Scientist: The target is an SMc04008-like domain-containing protein from Alphaproteobacteria, possibly just one domain of it. The site spans several helices and nearby loops, and the binder is a nanobody.

Target sequence: MAQSPDPLDQLDDAVAAAAFRRLVRHLRHRHDAQNIDLMGLSGFCRNCLADWIRDAGYDGDKAEARELIHGMPQDEWKATRQTPATQEQLDRMEASLKKNRVD

Starting nanobody: QVQLQESGGGLVQPGGSLRLSCAASGFNLYYANDLWVRQAPEKGLEWVSTIEAEGGTTYYKDSVKGRFTVSRDNAKNTLYLQMNSLKPEDAAQYYCATELSIGSVDVMYRGQGTQVTVSS

Modelled complex:
Amino acid sequence: MAQSPDPLDQLDDAVAAAAFRRLVRHLRHRHDAQNIDLMGLSGFCRNCLADWIRDAGYDGDKAEARELIHGMPQDEWKATRQTPATQEQLDRMEASLKKNRVD
Amino acid sequence: QVQLQESGGGLVQPGGSLRLSCAASGFNLYYANDLWVRQAPEKGLEWVSTIEAEGGTTYYKDSVKGRFTVSRDNAKNTLYLQMNSLKPEDAAQYYCATELSIGSVDVMYRGQGTQVTVSS
């Protein structure tokens, strides 16, 4: 057990998957938090989660992964949940992206 | 600055036709996913149609498929929605929207809308 540098790597996959699904459903509930707001605050958004499941091996394309995360087709999400960006949101997002050194 | 201006709305009889236009400035529509959305009184926004960036593949909400045609004139940087066989349930404020990707975030811009009224 002292062989792993990060205890998170020892978390059971089923437990991690259940927590991830809870996170996704919580973000669906909190549709007031726009992807641009999440990016500005934390450096990632729902679209990042879609990218990450694809990176981990999900076989769907970009639109399919986004549908899985958003819980609705991408065009429906854009039309019903996404709002036009404000300059303040854009500025915070751009500053946040510069901080994203997740190399 | 990105700006979108819709036009072409009006009053039409059931079964009639209208062509909506959306003139864009501040970016090239060719590189964006471009959408038409609509909002009827006391209803939420409803997706109508999309034309994809570059290749221009088109998609339609089932209830308008076969009646509406989305298109883009890249030379005029203008998005169109041809609406045929209009029904009372199509009456709404119609907005054009465009989506530009910045990193992992898709940034949306939306115009002020143009009103379509269908009445006998």
């Amino acid at each position: 057990m002292a062989q792993s540098p990060d205890p998170l790597d020892q978390l059971d996959d089923a437990v991690a998957a259940a927590a991830f699904r809870r996170l996704v459903r919580h973000l669906r509930h909190r549709h007031d938090a726009q992807n641009i707001d999440l990016m500005g605050l934390s450096g990632f958004c729902r679209n990042c989660l879609a990218d990450w499941i694809r990176d981990a091996g999900y076989d769907g394309d970009k639109a399919e992964a986004r549908e899985l995360i958003h819980g609705m087709p991408q065009d429906e999400w854009k039309a019903t949940r996404q709002t036009p960006a404000t300059q303040e949101q854009l500025d915070r997002m751009e500053a946040s992206l510069k901080k994203n050194r997740v190399d | 600055q990105v700006q979108l201006q819709e036009s072409g709305g009006g009053l039409v009889q059931p079964g009639g036709s209208l062509r909506l236009s959306c003139a864009a400035s501040g970016f090239n529509l060719y590189y964006a996913n471009d959408l038409w959305v609509r909002q009827a009184p006391e209803k939420g926004l409803e997706w109508v149609s999309t034309i994809e960036a570059e290749g221009g593949t088109t998609y339609y909400k089932d209830s308008v498929k076969g009646r509406f045609t989305v298109s883009r004139d890249n030379a005029k940087n203008t998005l169109y929605l041809q609406m045929n066989s209009l029904k009372p349930e199509d009456a709404a404020q119609y907005y054009c929207a465009t989506e530009l990707s910045i990193g992992s975030v898709d940034v949306m811009y939306r115009g002020q809308g143009t009103q379509v009224t269908v009445s006998s």

How do they meet?

Colleague: All structures and outcomes here are computed, with each effect judged from a predicted interface and nothing measured in a lab. Numbering runs sequentially along each chain, without an antibody scheme. The nanobody's CDR3 loop sets I102, V105 and V107 against a hydrophobic patch formed by target I36, M39, L90 and M93. Its CDR1, CDR2 and framework meet target D75, K78 and A79. Each design is made from, and compared with, the best so far, called the reference.

Scientist: Binder E99, in CDR3, lies against target K78 and forms a salt bridge with it. What does E99W do?

Colleague: Predicted affinity falls, and the complex cannot be modelled reliably. Losing the charge, adding a bulky ring, or both could be responsible.

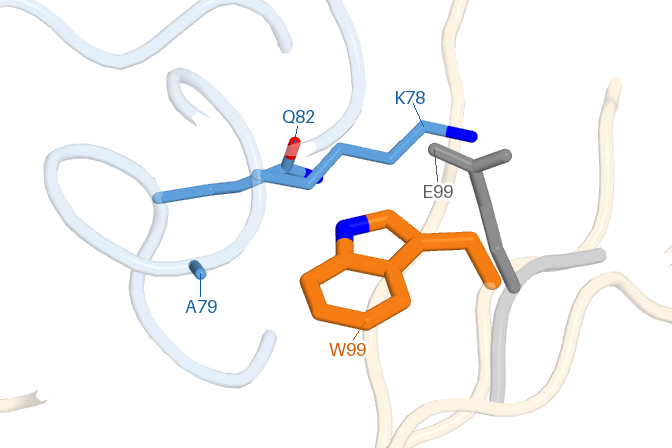
E99W near target K78, A79 and Q82, with the old side chain gray, the new one orange and target residues blue. Only one of the repeated predictions is pictured each time, with dashes for its possible hydrogen bonds; the text goes by what most predictions agree on, which may be fewer bonds.

Scientist: Binder N33, in CDR1, only grazes target K78. What about N33D?

Colleague: Predicted affinity rises sharply, and this becomes the reference. D33 forms a salt bridge with K78, while binder E99 and D106 gain hydrogen bonds to target Q82 and N47, respectively. Aspartate probably helps by adding a complementary charge with almost no change in size.

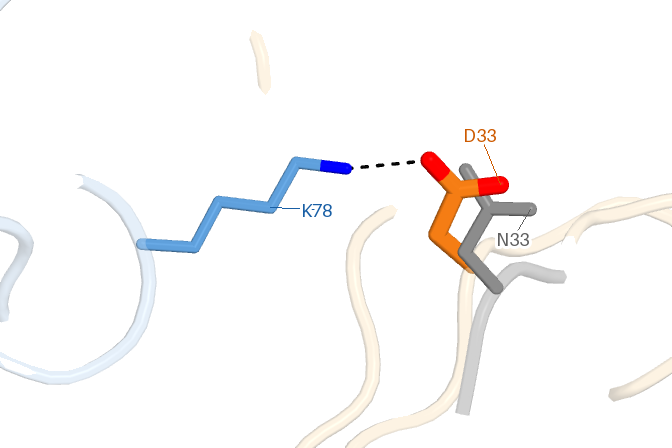
N33D beside target K78.

Scientist: In CDR2, T50 hydrogen-bonds to target D75, which Y59 brushes. In CDR3, S104 touches target C48 and makes a backbone hydrogen bond to target N47. How do T50I, Y59F and S104D fare together?

Colleague: They are expected to hurt badly, leaving no dependable pose. Isoleucine cannot make threonine's hydrogen bond, and D104 might repel target D51, but neither effect is isolated.

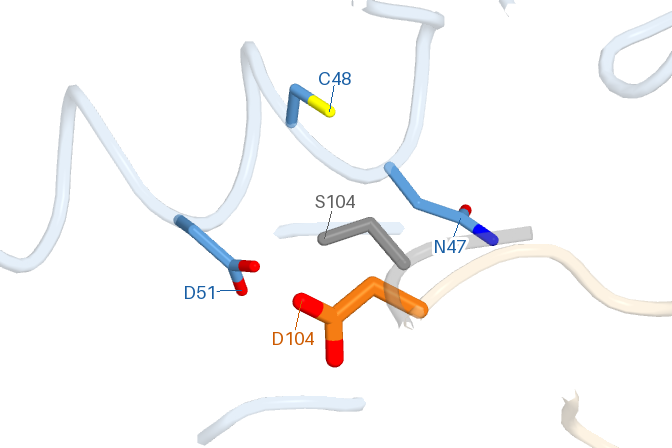
S104D with target N47, C48 and D51.

Scientist: Suppose we use T50R and S104I, adding Y109F where CDR3 skims target L90?

Colleague: Predicted affinity falls steeply. R50 forms a salt bridge with target D75, I104 lies against target N47, C48 and D51, and F109 rests on L90. Binder E99 loses its hydrogen bond to target Q82, but the mostly plausible contacts do not explain so large a drop.

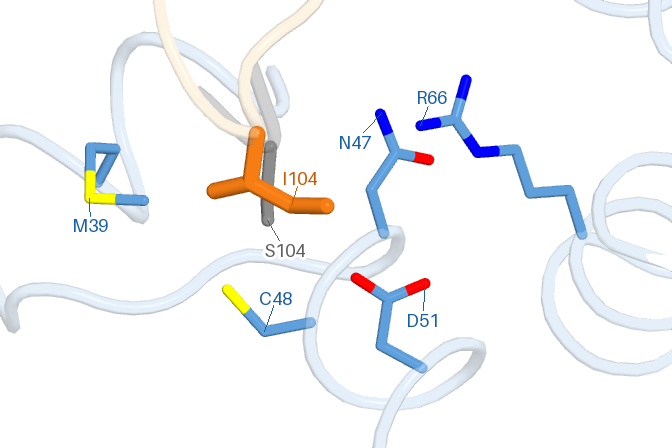
S104I among target M39, N47, C48, D51 and R66.

Scientist: CDR3's D106 pairs with target R66 and hydrogen-bonds to target N47 and Q82. What if D106S joins T50K and S104I?

Colleague: There is a large fall in predicted affinity, and the nanobody's placement becomes uncertain. Serine cannot balance R66's charge, which may contribute.

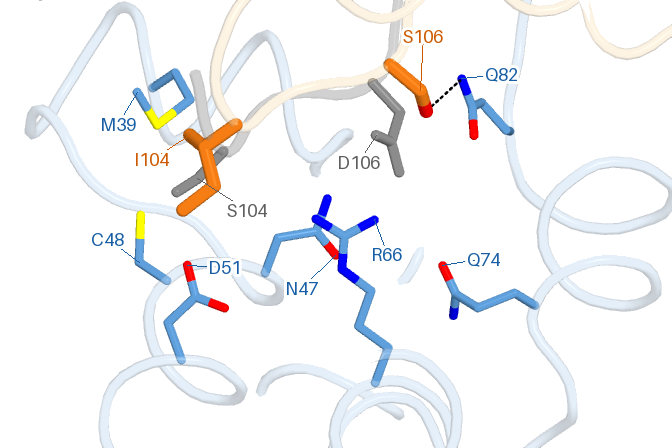
S104I and D106S near target N47, D51, R66 and Q82.

Scientist: Binder V105 nestles among target I36, M39 and M93. How does V105I do with T50A and Y59W?

Colleague: The combination is expected to hurt greatly, and no trustworthy complex emerges. Alanine removes the hydroxyl that bonds to target D75, and the two larger residues might crowd their surroundings.

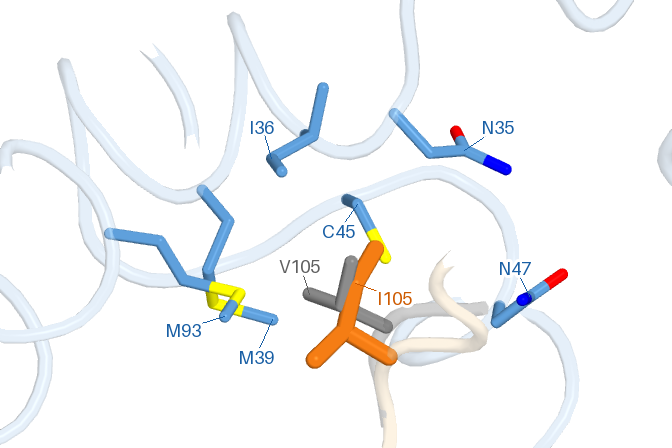
V105I facing target I36, M39 and M93.

Scientist: CDR1's L35 touches target K78, as does binder E99. CDR3's M108 lies along target Q82, T83 and P84, bonding backbone to backbone with A85. What comes of L35Y, E99D and M108Q?

Colleague: Predicted affinity rises, so all three enter the reference. Y35 and D99 preserve their predecessors' contacts. Q108 adds hydrogen bonds to the backbone of target K78 and Q82, and framework R110 gains one to Q82's backbone, although binder T50 sits less snugly on target D75 and binder D106 releases target N47. Glutamine's amide plausibly suits that exposed backbone, but no single mutation can take the credit.

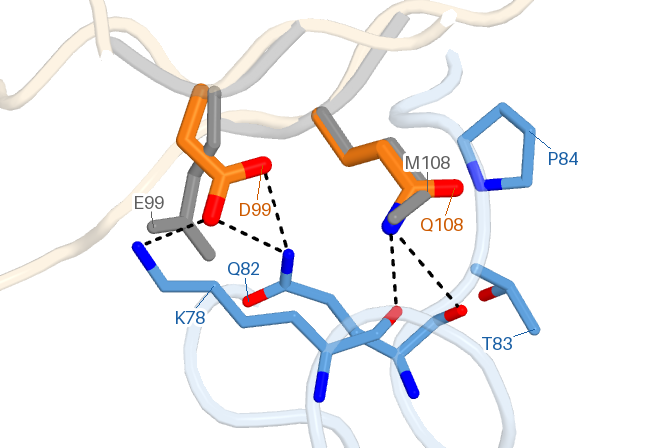
M108Q and E99D with target K78, Q82, T83 and P84.

Scientist: A32 in CDR1 and A53 in CDR2 have no lasting target contacts. What about A32S and A53G, with Q108E at that backbone-binding glutamine?

Colleague: Predicted affinity falls a long way, with no reliable pose. Charged glutamate cannot donate hydrogen bonds to backbone carbonyls, a possible cause, though the other mutations could also disturb their loops.

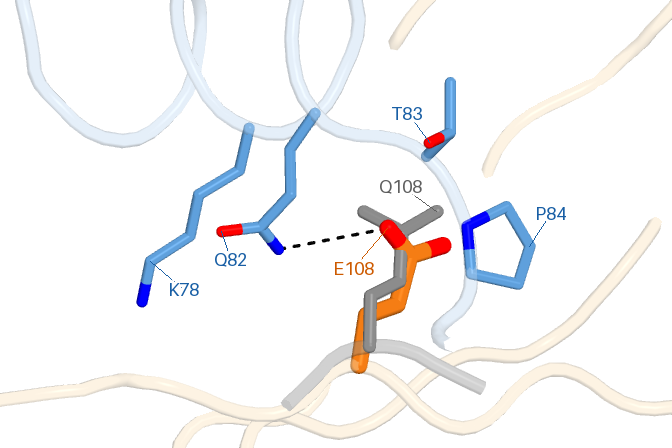
Q108E beside target K78, Q82, T83 and P84.

Scientist: Binder D99 pairs with target K78 and hydrogen-bonds to target Q82. And D99E alone?

Colleague: It is expected to hurt considerably. Both contacts survive, while a hydrogen bond to Q82 is lost at binder Q108 and gained at binder D106. That explains little, though the longer side chain may fit poorly while Y35 is present.

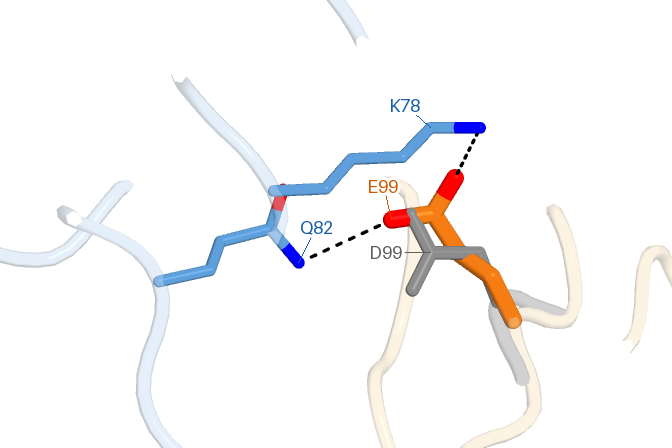
D99E with target K78 and Q82.

Scientist: N28 in CDR1, and L100 and S101 in CDR3, do not consistently reach the target. What do N28T, L100E and S101T change?

Colleague: Predicted affinity holds about level, and the reference stays. The new residues also remain off the interface, which probably explains the tolerance, even though binder S104 loses a hydrogen bond to target D51.

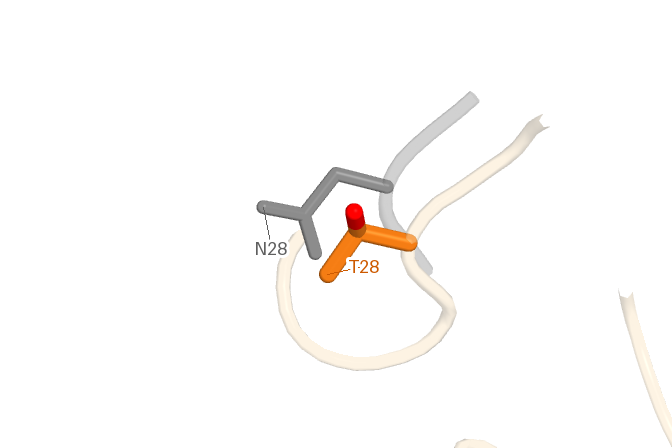
N28T, with no target residue near enough to draw.

Scientist: Binder Y35 leans on target K78. How about Y35W?

Colleague: Predicted affinity falls sharply. W35 still touches K78, but binder D99 and R110 lose their hydrogen bonds to target Q82. The larger ring may push those partners out of alignment.

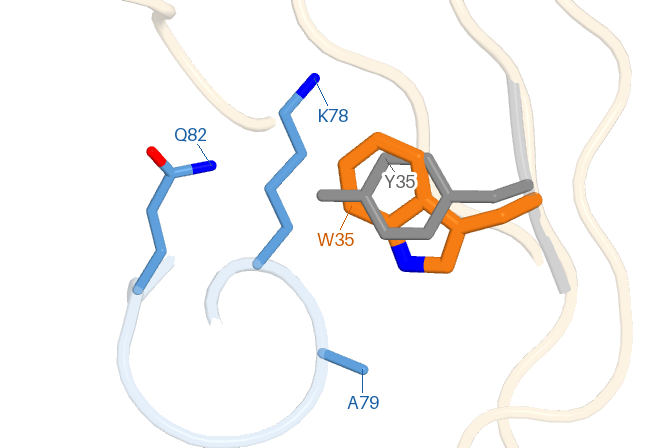
Y35W near target K78, A79 and Q82.

Scientist: What if D99Q replaces that acidic partner of target K78 with an amide?

Colleague: That is expected to hurt a great deal. Q99 still touches K78 and bonds to target Q82, but the salt bridge is gone. Negative charge may matter here, although D99E suggests that the extra length could also be costly in this reference.

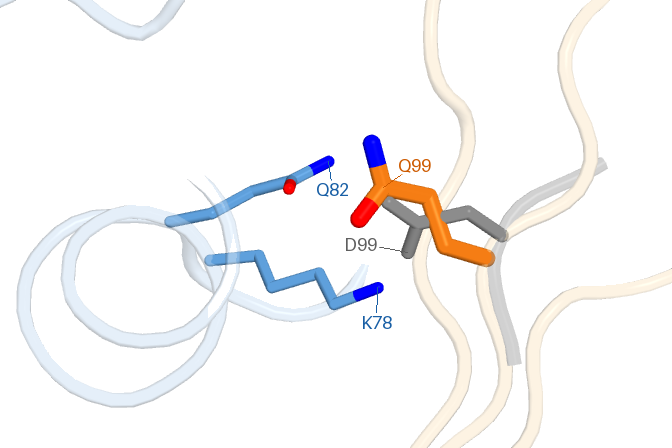
D99Q beside target K78 and Q82.

Scientist: Binder S104 now hydrogen-bonds to target N47 and D51. What happens with S104Q plus Y35L and D99E, which restore two starting residues around target K78?

Colleague: Together they are expected to help, and this design becomes the reference. Q104 keeps the backbone bond to N47 and trades the D51 bond for contact with target C48. L35 and E99 touch K78, and E99 bonds to target Q82 but forms no salt bridge. Binder D106 gains a bond to Q82, while binder Q108 loses its own, along with contact with target P84. Since D99E alone lowers predicted affinity, its effect seems to depend on position 35, position 104 or both.

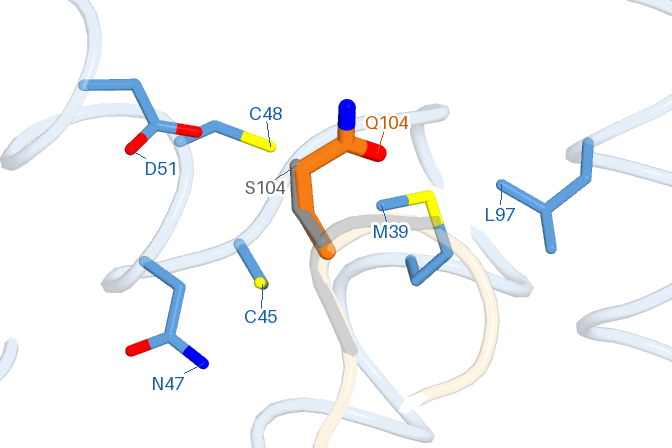
S104Q among target M39, N47, C48 and D51.

Scientist: Binder V107 sits against target L90 and M93. How does V107I fare with E99Q and Q104P, at two positions just changed?

Colleague: The fall in predicted affinity is large. Contacts persist and P104 adds one with target M39, so they offer no clear explanation. Lost charge, proline's backbone constraint or isoleucine's bulk could each contribute.

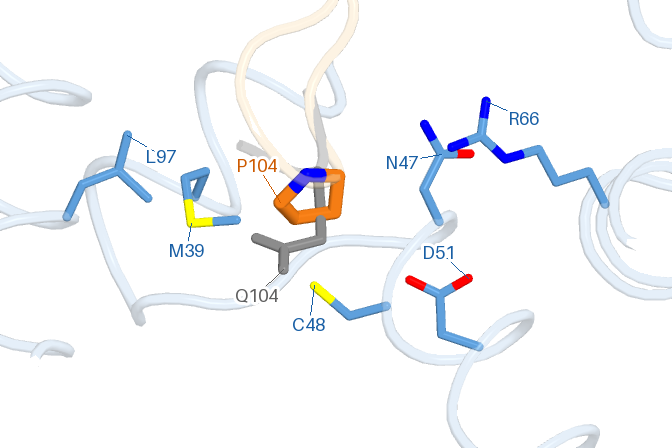
Q104P near target M39, N47, C48 and D51.

Scientist: Binder Y109 makes only glancing contact with target L90. What does Y109L do?

Colleague: Predicted affinity falls heavily. L109 brushes target A85 and L90, and binder V2 and D106 gain contacts with target L90 and K78, respectively. However, binder D33 and L35 lose their hold on K78, and binder V37 leaves target A79. The aromatic ring may therefore support the nanobody's overall seating.

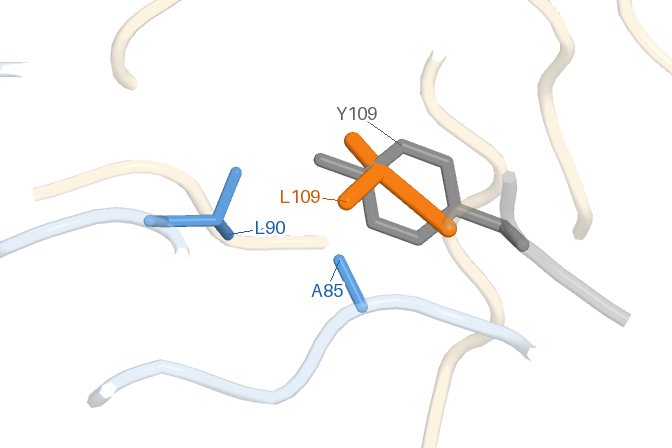
Y109L with target A85 and L90.

Scientist: Suppose L35Y and E99D return beside target K78, while Q104G removes the side chain touching target C48?

Colleague: This is expected to hurt. Binder D99 and D106 form salt bridges with K78, but the C48 contact disappears, as do bonds from binder D106 and R110 to target Q82. Glycine may loosen the loop, though its effect is not isolated.

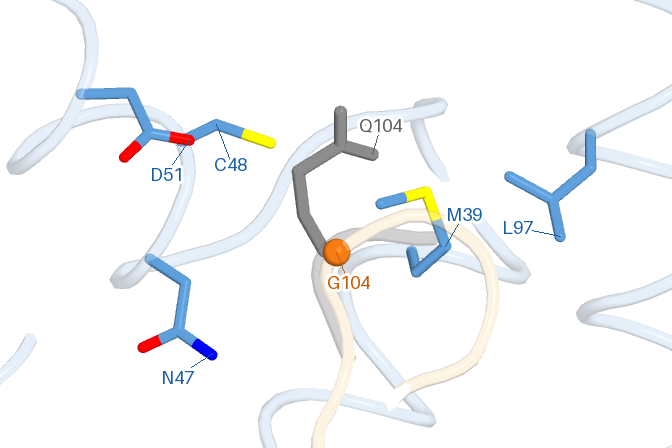
Q104G beside target M39, N47, C48 and D51.

Scientist: Binder T50 bonds to target D75, V105 occupies the hydrophobic patch, and Q108 bonds to the target backbone. What about T50H, V105I and Q108Y?

Colleague: Predicted affinity falls markedly, and no convincing arrangement is found. All three mutations enlarge interface residues, so crowding is a reasonable guess.

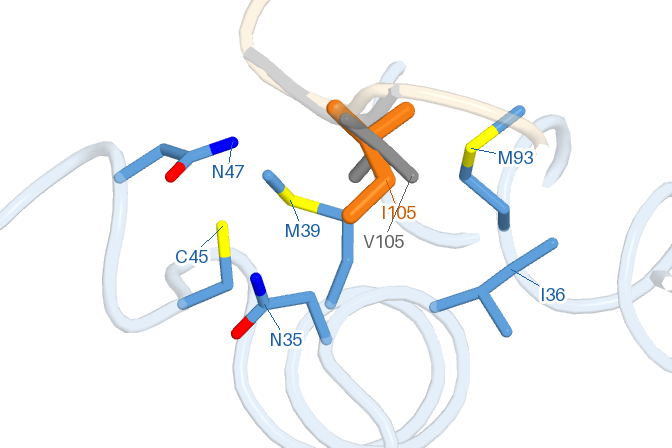
V105I among target N35, I36, M39 and M93.

Scientist: Binder Q104 contacts target N47 and C48. What does Q104K bring?

Colleague: Predicted affinity is essentially unchanged, so the reference keeps glutamine. K104 retains those contacts, reaches target M39 and forms a salt bridge with target D51. The cost of ordering and desolvating lysine may cancel that gain.

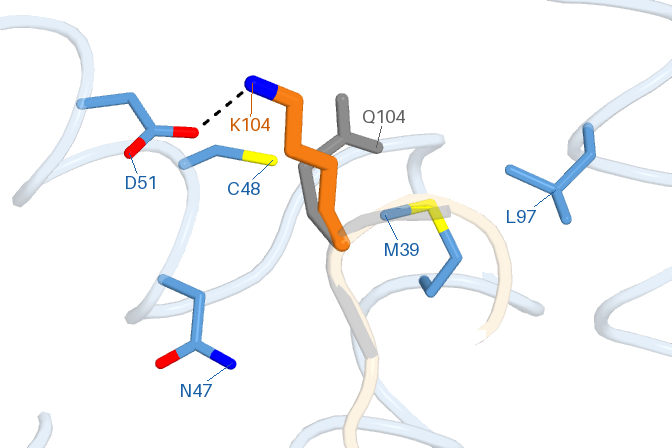
Q104K with target M39, N47, C48 and D51.

Scientist: And Q104Y there, with D106L at the partner of target R66, and V107L against target L90 and M93?

Colleague: These are expected to hurt severely, and the binding geometry is unresolved. Removing the R66 salt bridge is one plausible cause, alongside the changed shapes at 104 and 107.

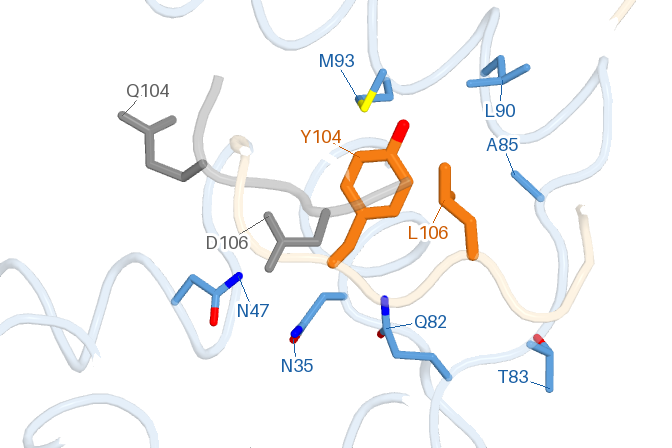
Q104Y and D106L, laid onto the earlier design's pose, with target N47, Q82, L90 and M93.

Scientist: Which design ranks highest overall?

Colleague: The current reference, which differs from the start by N33D, S104Q and M108Q. Its predicted affinity is far higher than the start's, and its interface is confidently modelled.

Its sequence: QVQLQESGGGLVQPGGSLRLSCAASGFNLYYADDLWVRQAPEKGLEWVSTIEAEGGTTYYKDSVKGRFTVSRDNAKNTLYLQMNSLKPEDAAQYYCATELSIGQVDVQYRGQGTQVTVSS

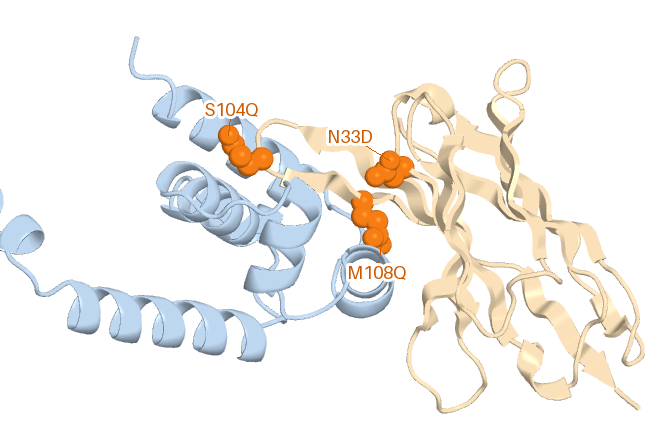
The whole final complex, with the target pale blue, the binder pale orange and side chains that differ from the start as orange spheres.

Scientist: So what does this target want from a binder?

Colleague: The predictions favor negative charge around target K78, most clearly aspartate at binder position 33. They also favor an acid at 99, apparently matched to position 35: glutamate with leucine, or aspartate with tyrosine. Binder I102, V105 and V107 cover the hydrophobic patch, while framework V37 and W47 cover target A79. The preferred polar set is binder T50 facing target D75, binder D106 facing target R66, and binder Q108 and R110 donating hydrogen bonds to the target backbone. Position 104 accepts glutamine or lysine.

The predictions argue against tryptophan at 35 or 99, glutamine at 99, and leucine in place of Y109. Every design altering T50, V105, D106 or V107 also ranks much lower, although each carries several mutations, so keeping those residues is a precaution and their individual importance remains uncertain.